# Shaping a nanobody against a mannose-6-phosphate isomerase domain

The surface this nanobody covers combines a hydrophobic patch, several acidic side chains and a polar stretch near the N-terminus. It belongs to a Cytophagales protein containing a type II mannose-6-phosphate isomerase C-terminal domain.

Target: MKSKAKTYTRNDVNVYKDSGSWGQFEQYCHKEPCTVKLINIKAGKELSLQYHENRSEFWKIISGDPILVIGDMIIEGQKDDEFFIPTLTEHQIITQGKPATILEIAYGVFEEADTERSIKESTSV

Starting nanobody: QVQLVESGGGLVQAGGSLRLSCAASGFTLSGANTYWYRQAPGKEREWVAAIIVYKGRIRYADSVKGRFTISRDNAKNTVYLQMNSLKPEDTAVYYCNVFQFLLRGGMYDYWGQGTQVTVSA

Co-folded model of the target and the binder:
């Protein structure tokens, strides 16, 4: 009701990794509102191409070899690949012969209505 | 060396106009998302206009629709923000941001240093 919600840019999300003799950690969200999902997608699925006006997202591929559409890039994803998806950027996940699991972190106040779709939806995420 | 250099800010009375420029060197703007952000004192940074690499799509925040126009001159590798019918609420530091995706999760995320726009009543 008061000011507009913050737009999270790449520098705001503080994806941070630290290591030492003990091991390492990876920090994907620190003191910011975020929504965290593990998205498990069966083989041979094509999710909708979409973008958001008021949130940005982080994706990490946990398993599988999905094809990712991000902006105008078509990317063959591999385990541990990481992508930041700024606001207004079209993105889509397509699985091939293997299922895929993707860690998705949406930064900011999450609204389901803040989703625009460019292609007839077959599966909503 | 990659640089984004903003210019065109200043002091203007309400109802006036300014044109901001963001000149890029060291890379090509046409392959990247290009944003204008602004940050007013005590407020969070917000996007106001963008040219998105996907089909060259142009978007405006609701607060500036019909008043601001983003454009790009590919020959000069420069993006512009034409700001008309300025209001005191538009007072902010305006930042040019360029974000380009690379394979294997790499990216270019470049920011200018900002240019002050002050709109007096």

All structures and binding outcomes here are computed, not measured. Numbering is sequential along each chain, following no antibody scheme. Each mutant swaps binder residues in the baseline, the best design so far.

## Mutant 1

Binder Asn33 hydrogen-bonds to target Thr89, Tyr54 touches target Leu49 and Glu90, and Met107 touches target Arg10. Is swapping asparagine 33 to tyrosine, tyrosine 54 to valine and methionine 107 to glutamine deleterious to binding?

Prediction: Yes, deleterious. No reliable pose emerges to show which swap is responsible.

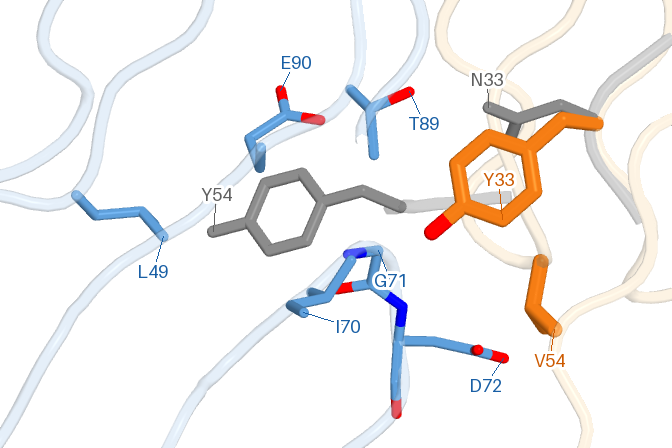
Tyrosine 54 to valine and asparagine 33 to tyrosine, overlaid on the baseline pose, with old side chains gray, new ones orange, and target residues including Leu49, Thr89 and Glu90 blue. In every panel, a dashed line is a polar contact in that particular model; the discussion ignores those that don't recur across predictions.

## Mutant 2

Evaluate asparagine 33 to phenylalanine alone, at the CDR1 position that hydrogen-bonds to target Thr89: better binder, worse or equivalent?

Prediction: Better binder, and the new baseline. The ring meets target Met73, Pro86 and Thr89, and the pose shifts. Covering this largely nonpolar patch probably outweighs the hydrogen bond.

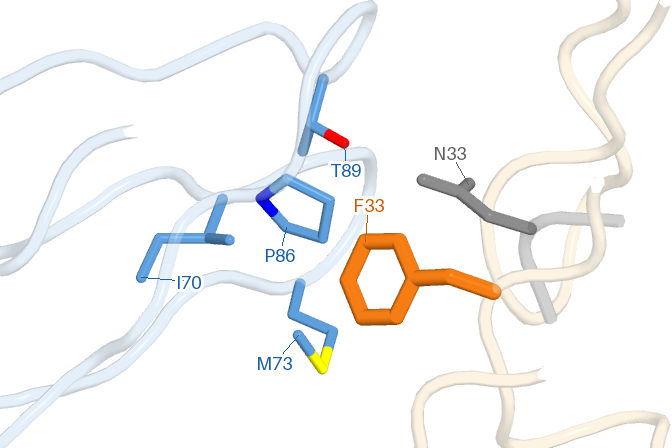
Asparagine 33 to phenylalanine, with target Met73, Pro86 and Thr89.

## Mutant 3

In CDR3, Asn97 grazes target Thr9, and Phe101 rests on target Met73 and Phe83. How would asparagine 97 to serine with phenylalanine 101 to tyrosine change the interaction?

Prediction: It would weaken it greatly. Tyr101 hydrogen-bonds to the target's Phe84 backbone, but binder Leu103 loses target Ile75 and Phe83. Accommodating the hydroxyl may disturb the loop, though Ser97 could also contribute.

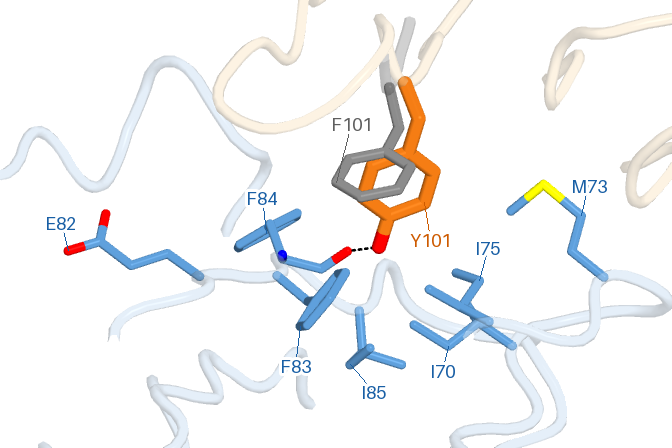
Phenylalanine 101 to tyrosine, with target Ile70, Met73, Phe83 and Phe84.

## Mutant 4

Phe33 and Phe101 cover the target's hydrophobic patch, while Tyr35 hydrogen-bonds to its Thr87 backbone. Is swapping phenylalanine 33 to arginine, tyrosine 35 to glutamate and phenylalanine 101 to lysine deleterious?

Prediction: Yes, severely, with no dependable pose. Burying charges against nonpolar surface is probably costly.

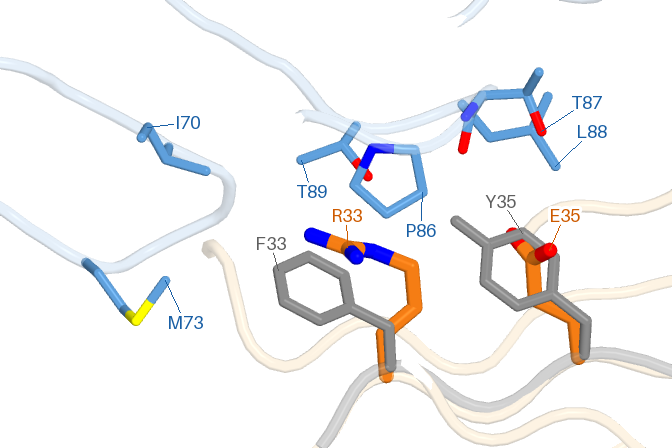
Phenylalanine 33 to arginine and tyrosine 35 to glutamate, overlaid on the baseline pose near target Met73, Pro86 and Thr87.

## Mutant 5

Phe99 in CDR3 lies against target Arg10, Phe84 and Pro86. Evaluate phenylalanine 99 to histidine: better, worse or equivalent?

Prediction: Much worse. This swap alone leaves the pose uncertain, suggesting that a smaller, more polar ring suits these neighbours poorly.

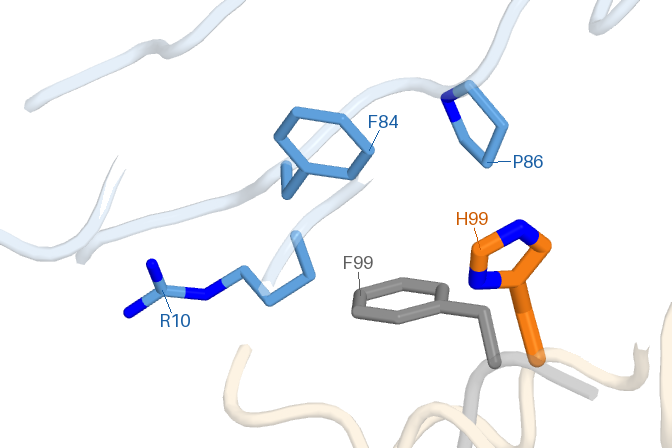
Phenylalanine 99 to histidine, with target Arg10, Phe84 and Pro86.

## Mutant 6

Tyr35 contacts target Pro86, Thr87 and Leu88; Val53 in CDR2 touches target Gly71 and Asp72. How would tyrosine 35 to tryptophan with valine 53 to tryptophan change the interaction?

Prediction: It would weaken it sharply. No convincing pose appears, perhaps because either bulky ring crowds the interface.

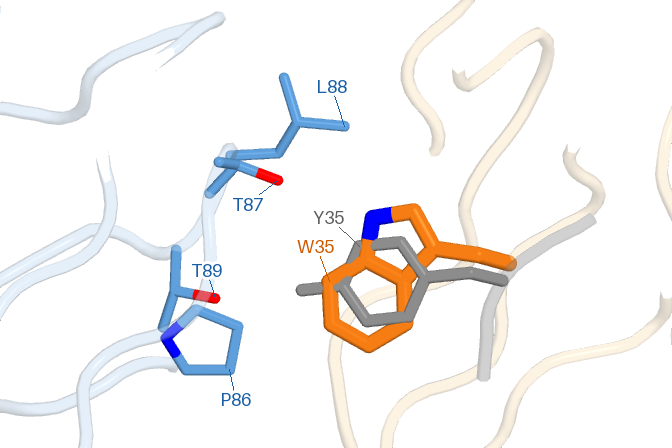
Tyrosine 35 to tryptophan, with target Pro86, Thr87 and Leu88.

## Mutant 7

Arg59 forms a salt bridge with target Glu90, Phe101 touches target Met73 and Phe83, and Asp109 hydrogen-bonds to target Thr9, Arg10 and Asn11. Is swapping arginine 59 to lysine, phenylalanine 101 to histidine and aspartate 109 to glutamate deleterious?

Prediction: Yes, strongly, and the pose is unresolved. Charges at 59 and 109 are preserved, so altered reach or added polarity at 101 may matter.

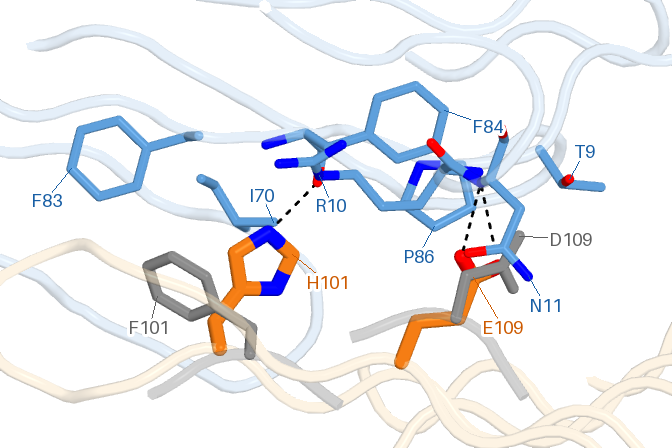
Aspartate 109 to glutamate and phenylalanine 101 to histidine, with target Thr9, Arg10, Asn11 and Phe83.

## Mutant 8

Lys55's backbone bonds to target Asp72, Arg57 pairs with target Glu90, and Asp109 holds the target's N-terminal stretch. Evaluate lysine 55 to leucine, arginine 57 to serine and aspartate 109 to asparagine: better, worse or equivalent?

Prediction: Far worse, without a trustworthy pose. Losing the salt bridge or aspartate's charge could explain it.

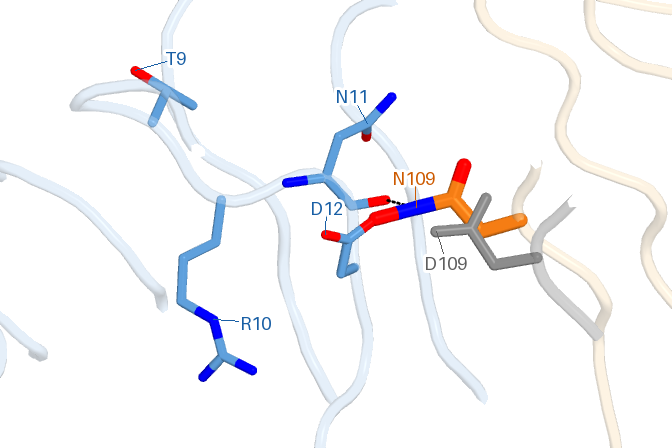
Aspartate 109 to asparagine, with target Thr9, Arg10 and Asn11.

## Mutant 9

Leu102 has no lasting target contact; Leu103 touches target Ile75 and Phe83. How would leucine 102 to isoleucine with leucine 103 to valine change the interaction?

Prediction: It would strengthen it, so both swaps enter the baseline. Val103 keeps target Ile75, which binder Phe101 now also reaches, while Ile102 makes no steady contact. Beta-branched side chains might settle the loop, but the contacts offer no clear explanation.

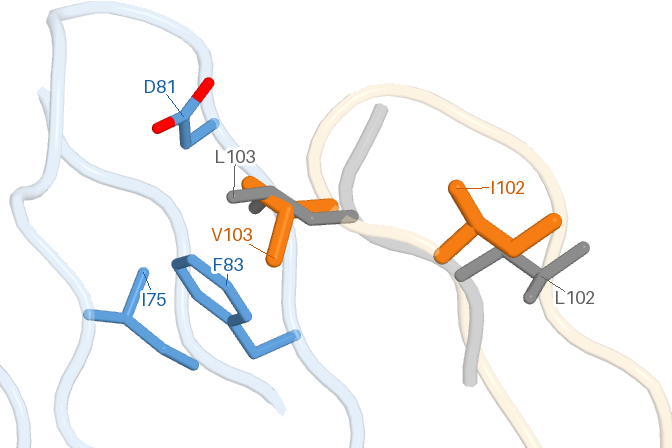
Leucine 103 to valine and leucine 102 to isoleucine, with target Ile75 and Phe83.

## Mutant 10

Tyr35 bonds to the target's Thr87 backbone; Arg104 engages target Gln78 and Asp81. Is swapping tyrosine 35 to methionine and arginine 104 to lysine deleterious?

Prediction: Yes, heavily, leaving no credible pose. Methionine lacks the hydroxyl, and lysine may not bridge two partners as arginine does.

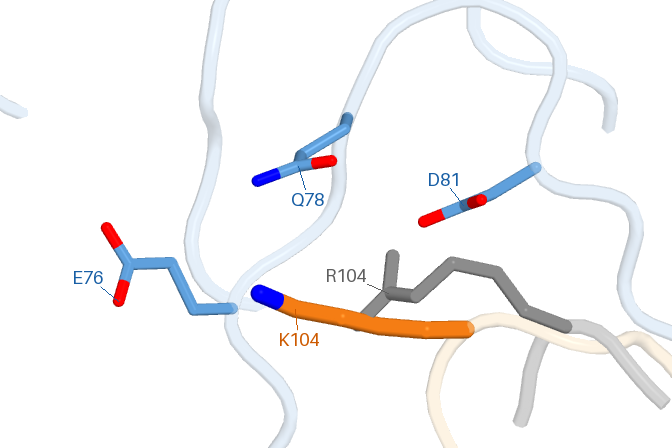
Arginine 104 to lysine, with target Glu76, Gln78 and Asp81.

## Mutant 11

Tyr35 sits on target Pro86 and Leu88, and Asp109 bonds along target Thr9 to Asn11. Evaluate tyrosine 35 to serine with aspartate 109 to tyrosine: better, worse or equivalent?

Prediction: Much worse, with the pose in doubt. Serine probably falls short, while tyrosine may overfill a compact polar site.

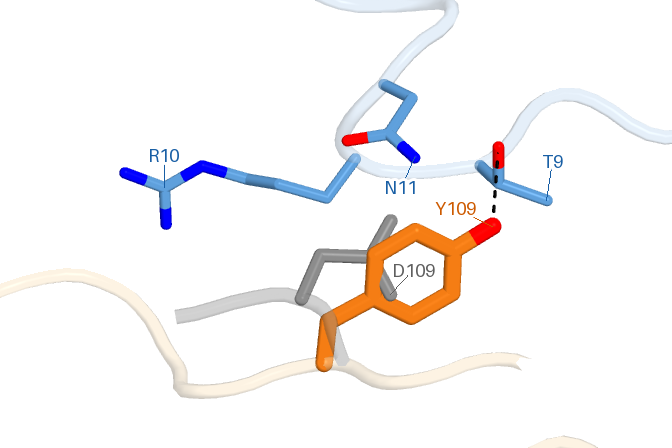
Aspartate 109 to tyrosine, with target Thr9, Arg10 and Asn11.

## Mutant 12

Lys55 touches target Asp72, and Arg104 forms a salt bridge with target Asp81. How would lysine 55 to leucine with arginine 104 to serine change the interaction?

Prediction: It would weaken it substantially. No firm pose results; both swaps remove positive charge beside a target acid, a plausible cost.

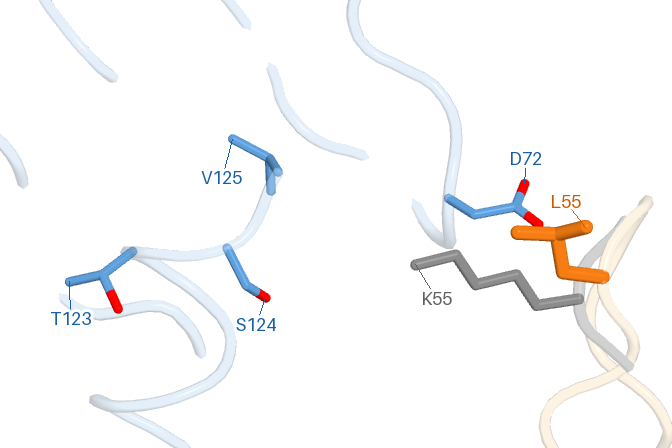
Lysine 55 to leucine, with target Asp72 and C-terminal Thr123 to Val125.

## Mutant 13

Phe33 covers target Met73, Pro86 and Thr89, Ile52 touches target Leu88, and Asp109 bonds to target Thr9 through Asn11. Is swapping phenylalanine 33 to tyrosine, isoleucine 52 to leucine and aspartate 109 to glutamate deleterious?

Prediction: Yes, very. Leu52 retains its contact, but Tyr33 leaves target Met73 and Pro86 and bonds to the Asp72 backbone. Glu109 loses the hydrogen bonds to target Thr9 and Arg10. Either rearrangement could be responsible.

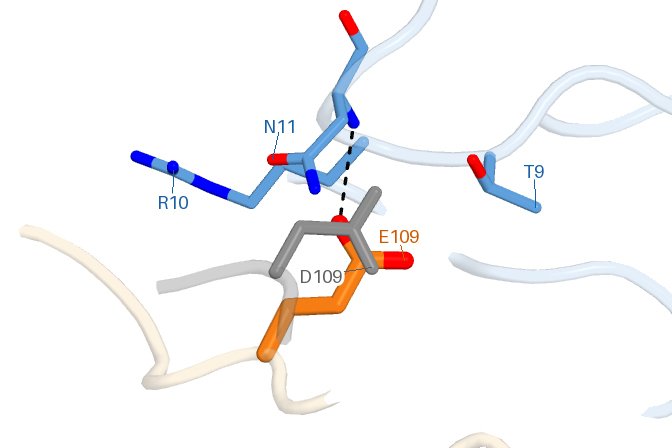
Aspartate 109 to glutamate, with target Thr9, Arg10 and Asn11.

## Mutant 14

Lys55 contacts target Asp72; Phe101 touches target Ile70, Met73, Ile75 and Phe83. Evaluate lysine 55 to leucine with phenylalanine 101 to methionine: better, worse or equivalent?

Prediction: About equivalent, so the baseline stays. Leu55 preserves the backbone bond, and Met101 trades target Ile75 for Phe84. Lysine's charge seems dispensable, which points toward Arg104 in mutant 12.

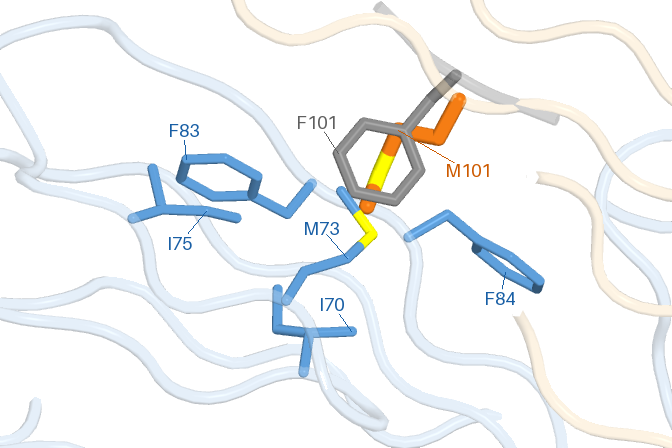
Phenylalanine 101 to methionine, with target Ile70, Met73, Ile75, Phe83 and Phe84.

## Mutant 15

Val53 touches target Gly71 and Asp72, Arg59 engages target Tyr51, Leu88 and Glu90, and Phe101 occupies the hydrophobic patch. How would valine 53 to arginine, arginine 59 to tyrosine and phenylalanine 101 to methionine change the interaction?

Prediction: It would strengthen it, and all three carry forward. Arg53 forms a salt bridge with target Asp72, Tyr59 keeps target Tyr51 and Leu88 without Glu90, and Met101 reaches target Phe84. The new charge pair may help, but no swap is isolated.

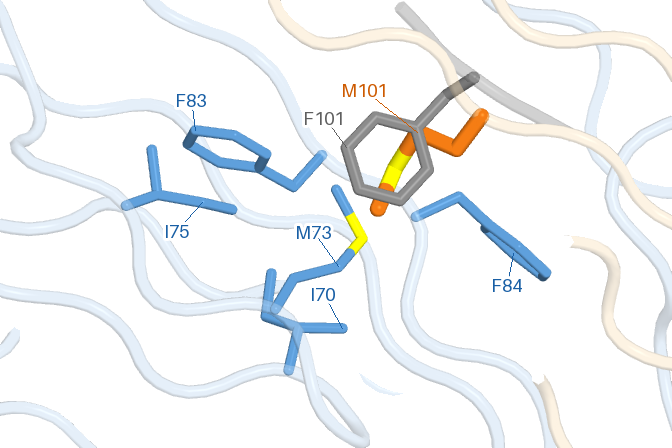
Phenylalanine 101 to methionine, with target Ile70, Met73, Phe83 and Phe84.

## Mutant 16

Arg53 pairs with target Asp72; Met107 spans target Arg10, Glu82, Phe83 and Phe84. Is swapping arginine 53 to valine and methionine 107 to glutamine deleterious?

Prediction: Yes, markedly. Gln107 gains hydrogen bonds to the target's Glu82 and Phe84 backbone, but these apparently cannot offset losing the salt bridge, methionine's packing, or both.

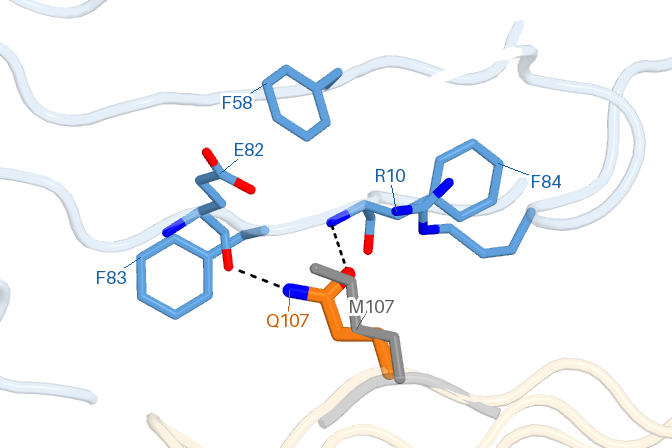
Methionine 107 to glutamine, with target Arg10, Glu82, Phe83 and Phe84.

## Mutant 17

Val103 touches target Ile75 and Phe83, and Met107 stretches from target Arg10 to Phe84. Evaluate valine 103 to methionine with methionine 107 to threonine: better, worse or equivalent?

Prediction: Far worse. Met103 keeps both partners, whereas Thr107 only hydrogen-bonds to target Arg10. Lost hydrophobic coverage at 107 is a likely contributor.

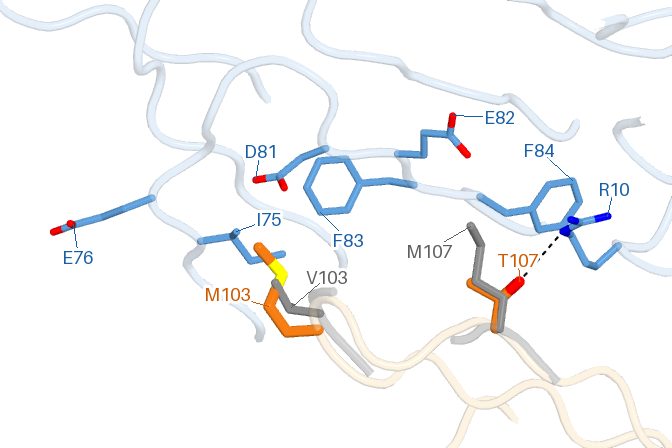
Methionine 107 to threonine and valine 103 to methionine, with target Arg10, Ile75, Phe83 and Phe84.

## Mutant 18

Tyr35 bonds to target Thr87, Tyr54's backbone to target Asp72, and Arg104 to target Glu76, Gln78 and Asp81. How would tyrosine 35 to histidine, tyrosine 54 to lysine and arginine 104 to glutamine change the interaction?

Prediction: It would weaken it drastically, with no reliable pose. Histidine's shorter reach or the missing salt bridge at 104 may be why.

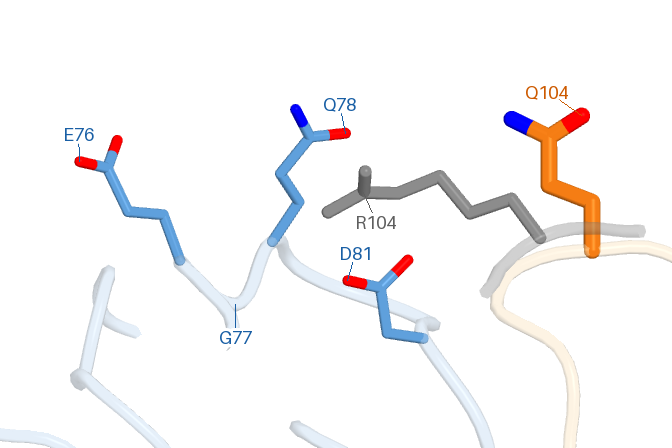
Arginine 104 to glutamine, overlaid on the baseline pose near target Glu76, Gln78 and Asp81.

## What this target wants

Mutant 15 is the best design, with a confidently modelled interface and predicted binding far better than the start. It carries Phe33, Arg53, Tyr59, Met101, Ile102 and Val103.

Final nanobody: QVQLVESGGGLVQAGGSLRLSCAASGFTLSGAFTYWYRQAPGKEREWVAAIIRYKGRIYYADSVKGRFTISRDNAKNTVYLQMNSLKPEDTAVYYCNVFQMIVRGGMYDYWGQGTQVTVSA

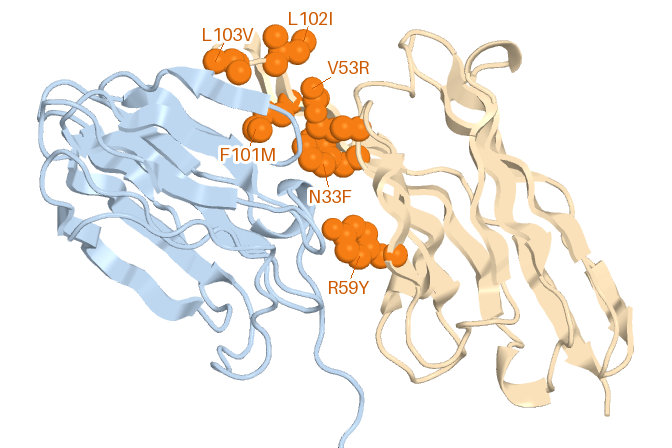
The final complex, target pale blue and binder pale orange, with side chains that differ from the start as orange spheres.

The predictions favor a hydrophobic centre: binder Phe33 and Phe99 around target Pro86, methionine or phenylalanine at 101 against target Ile70 and Met73, and Val103 and Met107 against target Phe83.

Around it, they favor binder Tyr35 bonding to the target's Thr87 backbone, Tyr59 on target Tyr51 and Leu88, and short, acidic Asp109 along target Thr9 to Asn11. Binder arginines 53, 57 and 104 complement target Asp72, Glu90 and Asp81, respectively.

Only the swaps to Phe33 and His99 are tested alone, so the other preferences are less certain. The predictions argue against adding polar or charged groups to the centre, even when they gain hydrogen bonds, and against replacing binder Tyr35, Arg104 or Asp109, even with close chemical relatives.